# Substitutions in an antibody Fv modelled against an NTF2 family protein

The target was a nuclear transport factor 2 family protein from Actinomycetes.

Target sequence: MDETTAVEDARDGATTPSQVVTGFVAAFGTREAARLAPYLHEDIEFQAYGDAPVHGRDAVLAIWAGVFASMAAVEFRTLNRATNGDLVIEEQVHGLGLPGRPVAPIRNMAVYRVQHGRIIEWRDYTNPEYARTLM

Starting Fv, with heavy and light chains each numbered sequentially: VH: EVQLVESGPGLVKPSETLSLTCTVSRFTSKHLKWTWIRQPPGKGLEWIGGIYLNGVAHYSSWAKSRVTISVDTSKNQFSLKLSSVTAADTAVYYCARGIMGLLYFNEGLDLWGQGTLVTVSS VL: DIQMTQSPSSLSASVGDRVTITCQSIKSSPSLSVGWYQQKPGKAPKLLIYETSSLQSGVPSRFSGSGSGTDFTLTISSLQPEDFATYYCAGSRFLYPGLTFGQGTKVEIK

Folding the sequences together gives this model.
Amino acid sequence: MDETTAVEDARDGATTPSQVVTGFVAAFGTREAARLAPYLHEDIEFQAYGDAPVHGRDAVLAIWAGVFASMAAVEFRTLNRATNGDLVIEEQVHGLGLPGRPVAPIRNMAVYRVQHGRIIEWRDYTNPEYARTLM
Amino acid sequence: EVQLVESGPGLVKPSETLSLTCTVSRFTSKHLKWTWIRQPPGKGLEWIGGIYLNGVAHYSSWAKSRVTISVDTSKNQFSLKLSSVTAADTAVYYCARGIMGLLYFNEGLDLWGQGTLVTVSS
Amino acid sequence: DIQMTQSPSSLSASVGDRVTITCQSIKSSPSLSVGWYQQKPGKAPKLLIYETSSLQSGVPSRFSGSGSGTDFTLTISSLQPEDFATYYCAGSRFLYPGLTFGQGTKVEIK
Repeated sequence: MDETTAVEDARDGATTPSQVVTGFVAAFGTREAARLAPYLHEDIEFQAYGDAPVHGRDAVLAIWAGVFASMAAVEFRTLNRATNGDLVIEEQVHGLGLPGRPVAPIRNMAVYRVQHGRIIEWRDYTNPEYARTLM
Repeated sequence: EVQLVESGPGLVKPSETLSLTCTVSRFTSKHLKWTWIRQPPGKGLEWIGGIYLNGVAHYSSWAKSRVTISVDTSKNQFSLKLSSVTAADTAVYYCARGIMGLLYFNEGLDLWGQGTLVTVSS
Repeated sequence: DIQMTQSPSSLSASVGDRVTITCQSIKSSPSLSVGWYQQKPGKAPKLLIYETSSLQSGVPSRFSGSGSGTDFTLTISSLQPEDFATYYCAGSRFLYPGLTFGQGTKVEIK
């Protein structure tokens, strides 16, 4: 990688938006909502499936605690990433496995805005009916 | 087959804690959502909250400050505690289970207990 | 919590009638899905329909559910004597914990 300039442009101890999102996506594999908390701004806005946004870190963690309790497997992967300043845009696979069922490889697009090392905006784009048919 | 039975005191004094237990004949991995619902006499159904077998609980907005739901898988039981009761908490209380395998939480409550009336009175 | 409003609050019908009950969300929610329940006096509710249109095992095919977005419908194609009861919808959203019942619709003998 010829990114000597990129490495030198990063501040010491600073976490880039891309690095924050990488850690966040990986943390889903733990299936522990508490492991998501360090990546989330307390005032985060989460929006999925065209619903009204959910505000606040505790509310977002409660949602994902329920998802983790329902699933036997959670395997999230990044396929492609683009950045635009503090925005990180990803094509992802949300691998979700119900008890006794194969892991469903649900395609998802996500947008994250990162401020001060924490995600403050998170928008998921997937079709709920498409996701249901895979599960 | 699988049955749910509510148990607990039928009469509770104002300001005290209402405490109920739902005994399940068998917990199964296929039905991970376990739920409390109430129905005041002559009125409609009201969701209180639910719990997963790993202990993660969720509550309606009105219930968050007063309700605790817990589960004891070794006893095949889950429970409801509602603090600081008033006459408005008089209701038939039901336990129910949810259909597993869907990302929708509680819309498919496929098995219900018979219900137990709890009266809040001096 | 999402709010669900049922309509009508009561209706009178004869055996053999087609009966339609509606349930409406006040807020738009594309991921909203609805269950339908039947309750007879002194009895626990019984699940009829889950995921908006899925018929629960053991429920007669004269019951059907449909809808999306904000408007959902339970239809009884030919009302039977055992169908006189109170019906409730219950709404929930994809990924969000929480369930909200409508206020109920009483179906009575005309």

All structures and effects on binding described here came from computation, not from experiment.

## 1. Light S31E

Light S31E, in CDR-L1, made predicted binding much weaker. Ser31 had hydrogen-bonded to target Asp51 and rested against Pro128, whereas the glutamate variant could not be placed reliably on the target. Replacing a small hydrogen-bond donor with a longer, negative side chain probably caused repulsion from Asp51.

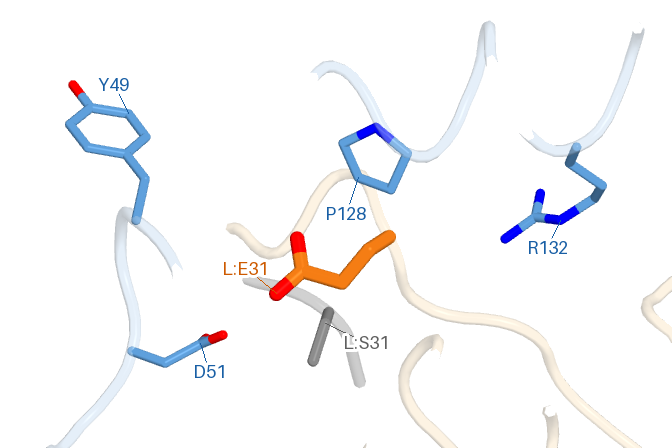
Light S31E is shown near target Asp51 and Pro128, with the old side chain gray, the new one orange and target residues blue. Only one of the repeated predictions is pictured each time, with dashes for its possible hydrogen bonds; only those that persist from model to model count as bonds in the text.

## 2. Heavy L103P

In CDR-H3, heavy L103P was predicted to be beneficial and was carried forward. Leu103 had touched target Met71 and Met135; proline met Val67 instead. Heavy Leu102 took over Met135 and light Leu95 exchanged Val67 for Phe46, while light Tyr96 lost Ile63. Proline restricts the backbone and may have favored a better-fitting loop.

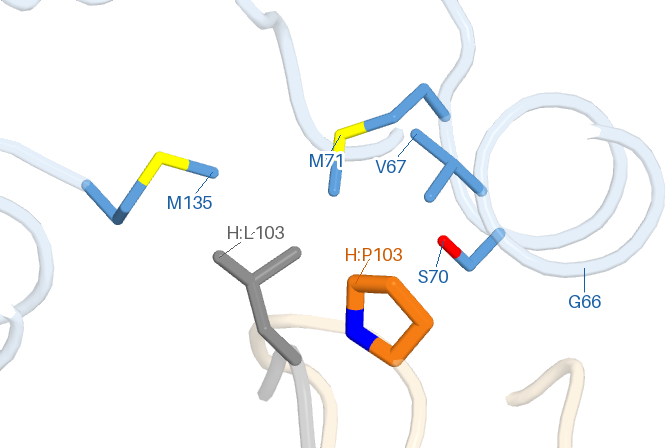
Heavy L103P is shown with target Val67, Met71 and Met135.

## 3. Light P30R

Predicted binding was weaker with light P30R than with the best design so far. Pro30 in CDR-L1 had lain against target Gly50, but arginine met Tyr49. The binder shifted, losing contacts from heavy Met100 to Pro99, heavy Leu102 to Met135 and light Phe94 to Tyr49. Compact proline may have fitted this target loop better.

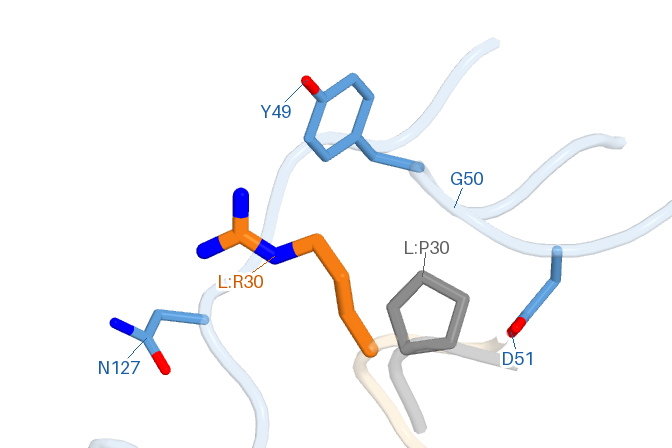
Light P30R is shown with target Tyr49, Gly50 and Asp51.

## 4. Heavy Y52K

Heavy Y52K was predicted to be severely damaging. Tyr52 in CDR-H2 had covered Ala69 and Ser70 on a target helix, and with lysine no dependable binding arrangement emerged. These small, uncharged residues plausibly suited a broad ring better than a flexible, charged chain.

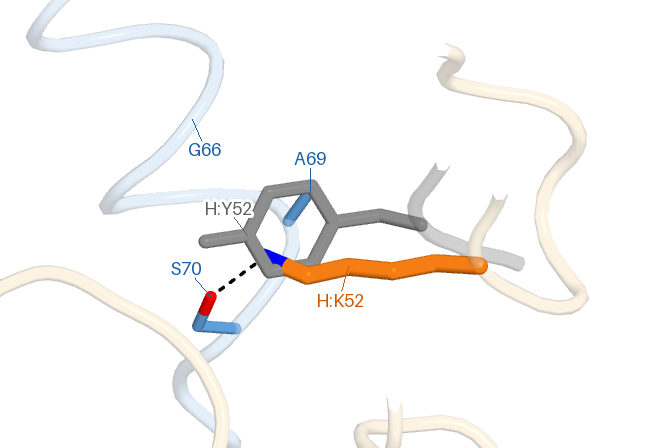
Heavy Y52K is shown with target Gly66, Ala69 and Ser70.

## 5. Light S29T

The CDR-L1 substitution light S29T was predicted to be neutral and was not kept. Threonine still touched target Asp51 but lacked serine's hydrogen bond. Light Tyr96 regained Ile63, while heavy Pro103 lost Val67 and light Leu95 lost Phe46. That hydrogen bond therefore appeared dispensable.

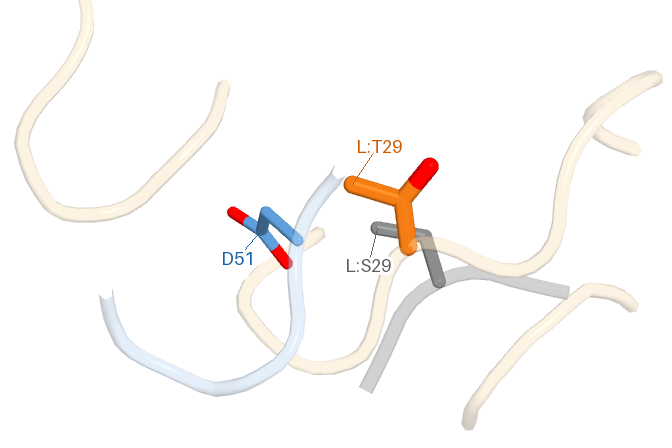
Light S29T is shown beside target Asp51.

## 6. Light P30Y

Light P30Y weakened predicted binding. Tyrosine retained the contact with target Gly50 and added Tyr49, and heavy Tyr104 reached Leu96. However, heavy Tyr52 lost Ser70, heavy Val56 lost Ala69 and heavy Met100 lost Pro99. The extra local surface apparently did not compensate for these losses or for proline's rigidity.

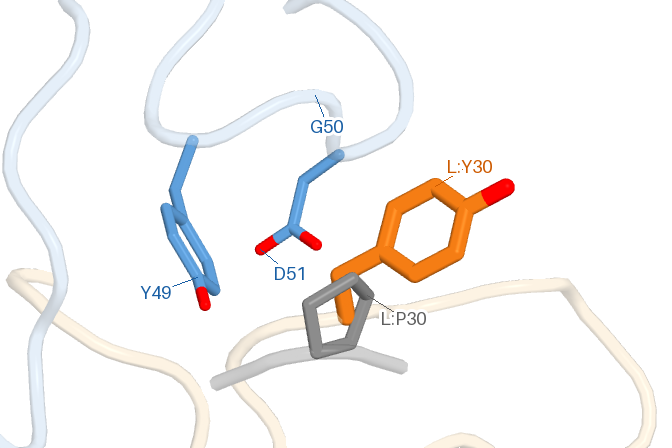
Light P30Y is shown with target Tyr49, Gly50 and Asp51.

## 7. Light L95V

In CDR-L3, light L95V was predicted to be tolerated, without an advantage, so leucine stayed. Leu95 had touched target Phe46; the shorter valine met Asp51 and Val54. Either aliphatic side chain seemed able to find partners here.

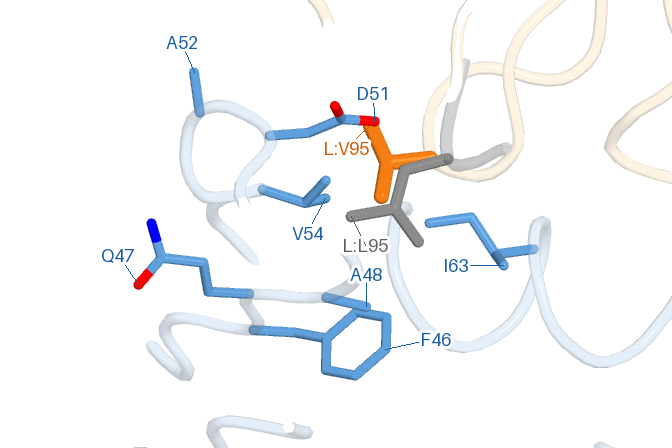
Light L95V is shown with target Phe46, Asp51 and Val54.

## 8. Heavy Y52T

With heavy Y52T, predicted binding was weaker. Threonine kept tyrosine's contact with target Ala69 but lost Ser70. A hydroxyl on a short side chain seemed insufficient, suggesting that the ring's reach across the helix mattered.

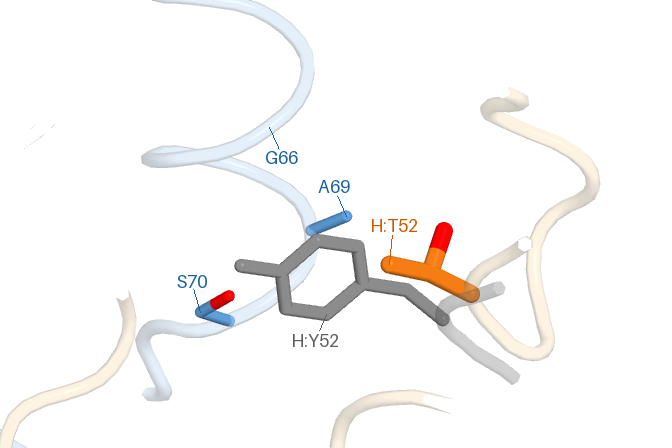
Heavy Y52T is shown with target Gly66, Ala69 and Ser70.

## 9. Light P30S

Light P30S was predicted to be deleterious. Serine left target Gly50 for Tyr49 and hydrogen-bonded to its backbone. Light Tyr96 regained Ile63, but light Phe94 lost Tyr49 and light Leu95 lost Phe46. Because both small and large replacements fared worse, proline's backbone constraint was a likelier explanation than size alone.

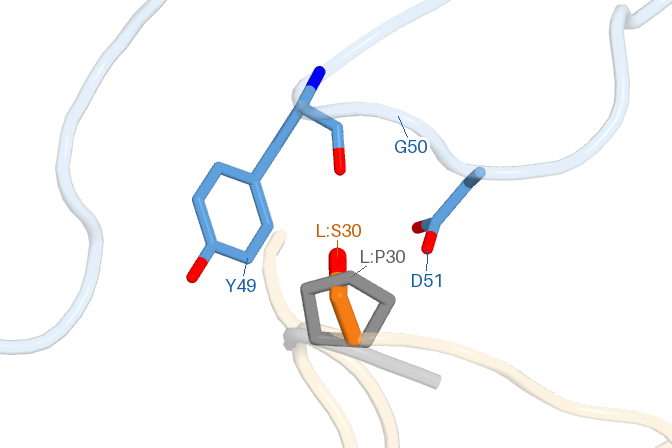
Light P30S is shown with target Tyr49, Gly50 and Asp51.

## 10. Heavy G101R

Heavy G101R, in CDR-H3, strengthened predicted binding and joined L103P in the best design so far. Like glycine, arginine only grazed target Leu98. Elsewhere, heavy His31 gained a hydrogen bond to the Ala69 backbone and contacts with Ser70 and Ala72, while heavy Leu32 lost Ser70 and heavy Asn54 and Val56 lost Ala69. The benefit was probably indirect, through repositioned loops.

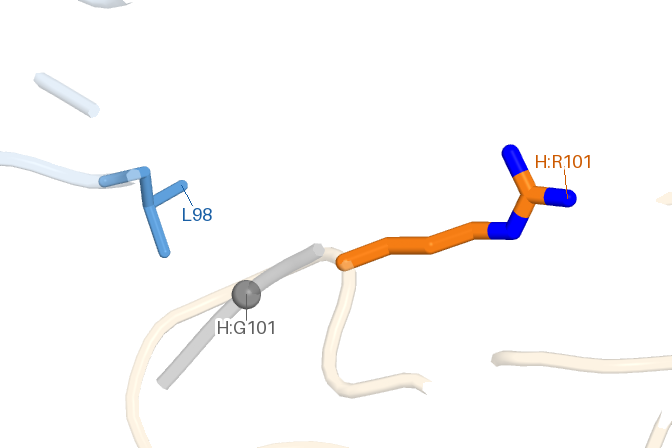
Heavy G101R is shown near target Leu98.

## 11. Light P30R

Applied to the design carrying heavy G101R/L103P, light P30R again gave weaker predicted binding. Proline had by then touched both target Gly50 and Asp51, while arginine kept only Gly50. It formed no salt bridge with the aspartate, so its charge seemingly offered nothing in exchange for proline's shape.

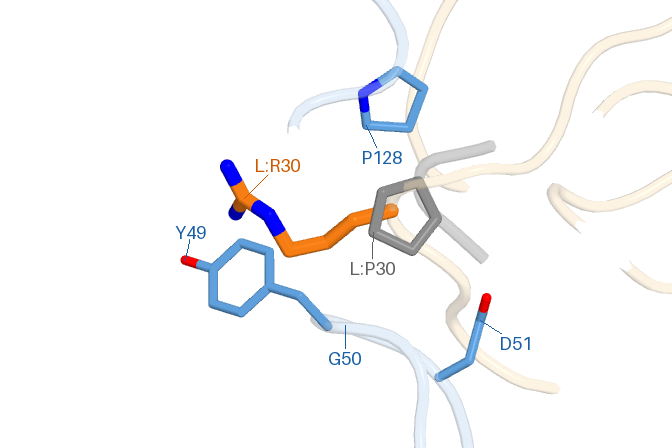
Light P30R is shown with target Tyr49, Gly50, Asp51 and Pro128.

## 12. Heavy Y52A

Predicted binding was far weaker after heavy Y52A. Alanine held no lasting target contact, and the binder moved. Heavy His31 lost its hydrogen bond to Ala69 and its contacts with Ser70 and Ala72. Heavy Val56 regained Ala69 and heavy Tyr104 hydrogen-bonded to Arg132, apparently without making up the loss. The Tyr52 ring may thus have positioned neighboring CDR-H1 as well.

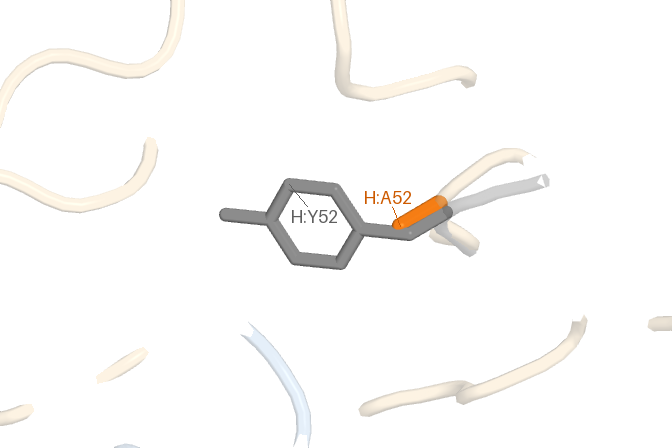
Heavy Y52A is shown with the old binder overlaid on the new pose and no target residue near enough to draw.

## 13. Heavy H31F

Heavy H31F, in CDR-H1, left predicted binding about unchanged and was not retained. Phenylalanine could not form histidine's hydrogen bond to the target Ala69 backbone, but it kept Ser70, Ala72 and Pro99 and added Met71. Greater nonpolar contact may have balanced the lost bond.

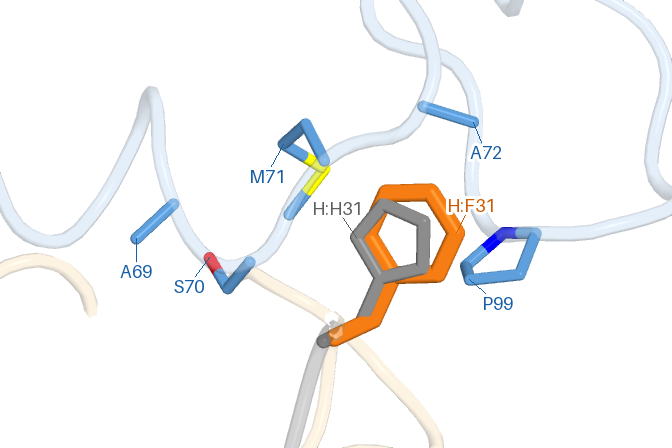
Heavy H31F is shown with target Ala69, Ser70, Met71, Ala72 and Pro99.

## 14. Heavy M100I

The effect of heavy M100I in CDR-H3 was predicted to be neutral, and methionine remained. Met100 had touched target Ser70, whereas branched isoleucine met Pro99; light Pro97 also lost Ile63. The position seemed to accept either hydrophobic shape.

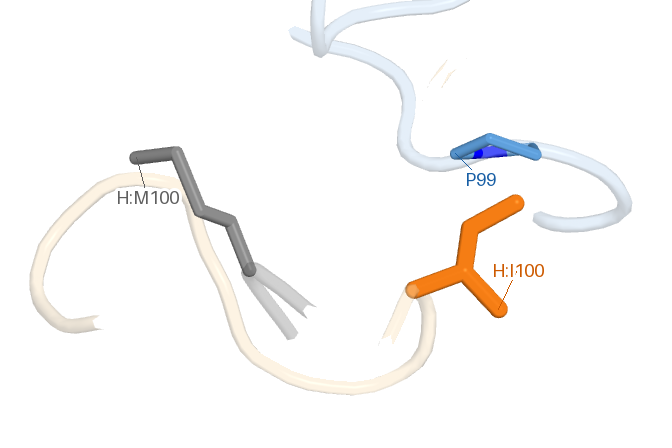
Heavy M100I is shown near target Pro99, with the old binder overlaid on the new pose.

## 15. Heavy K33P

Heavy K33P, in CDR-H1, was predicted to be advantageous and was adopted. Neither lysine nor proline maintained contact with the target. However, the heavy Tyr104 backbone gained a hydrogen bond to Ser70, and light Phe94 replaced heavy Phe105 against Arg132. Stiffening the loop or removing the charge may have helped, but the contacts could not distinguish these causes.

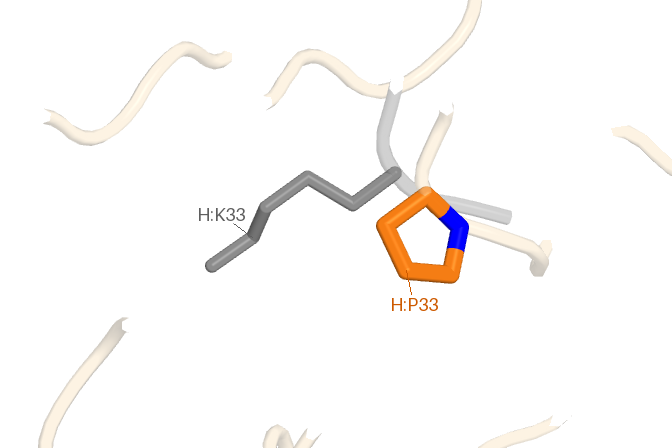
Heavy K33P is shown with no target residue near enough to draw.

## 16. Heavy A57T

Predicted binding was essentially the same with heavy A57T, which was not kept. Neither residue at this CDR-H2 position steadily touched the target, which probably left room for the larger, polar threonine. A new contact between heavy Pro103 and target Leu98 brought no evident gain.

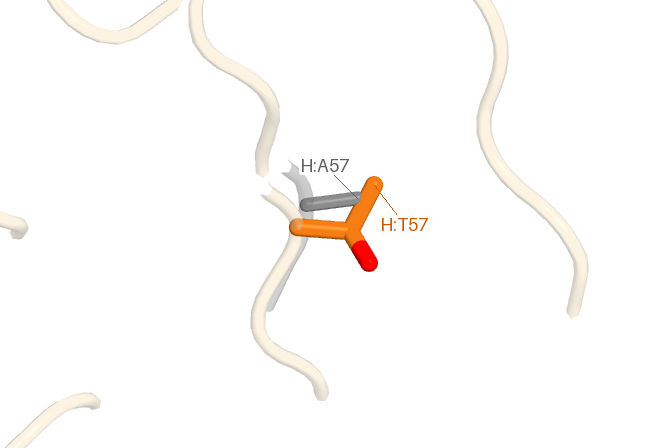
Heavy A57T is shown with no target residue near enough to draw.

## The final design and the target's preferences

The best design overall carried heavy K33P/G101R/L103P. Its interface was modelled with confidence, and its predicted binding was much stronger than that of the starting Fv.

Final sequences: VH: EVQLVESGPGLVKPSETLSLTCTVSRFTSKHLPWTWIRQPPGKGLEWIGGIYLNGVAHYSSWAKSRVTISVDTSKNQFSLKLSSVTAADTAVYYCARGIMRLPYFNEGLDLWGQGTLVTVSS VL: DIQMTQSPSSLSASVGDRVTITCQSIKSSPSLSVGWYQQKPGKAPKLLIYETSSLQSGVPSRFSGSGSGTDFTLTISSLQPEDFATYYCAGSRFLYPGLTFGQGTKVEIK

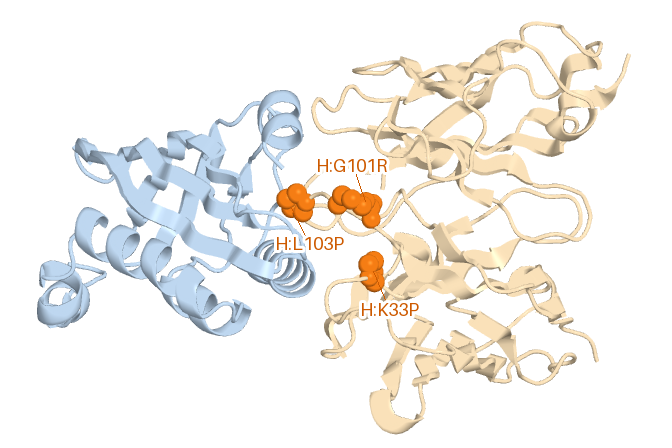
The final complex is shown with the target pale blue, the binder pale orange and side chains that differ from the start as orange spheres.

Along the target helix bearing Ala69 and Ser70, the predictions favored tyrosine at heavy 52 and a ring, histidine or phenylalanine, at heavy 31. Heavy Tyr104 covered Gly66 and Val67, although it was never varied. At the target's Tyr49–Asp51 loop, they favored proline at light 30 and serine at light 31, with serine or threonine at light 29. Leucine or valine served at light 95, between the untested aromatics Phe94 and Tyr96.

The predictions also favored heavy Pro33, Arg101 and Pro103, which probably acted largely by shaping the loops. They argued against an acid at light 31 beside target Asp51, against shortening or charging heavy Tyr52, and against trading light Pro30 for a new local contact.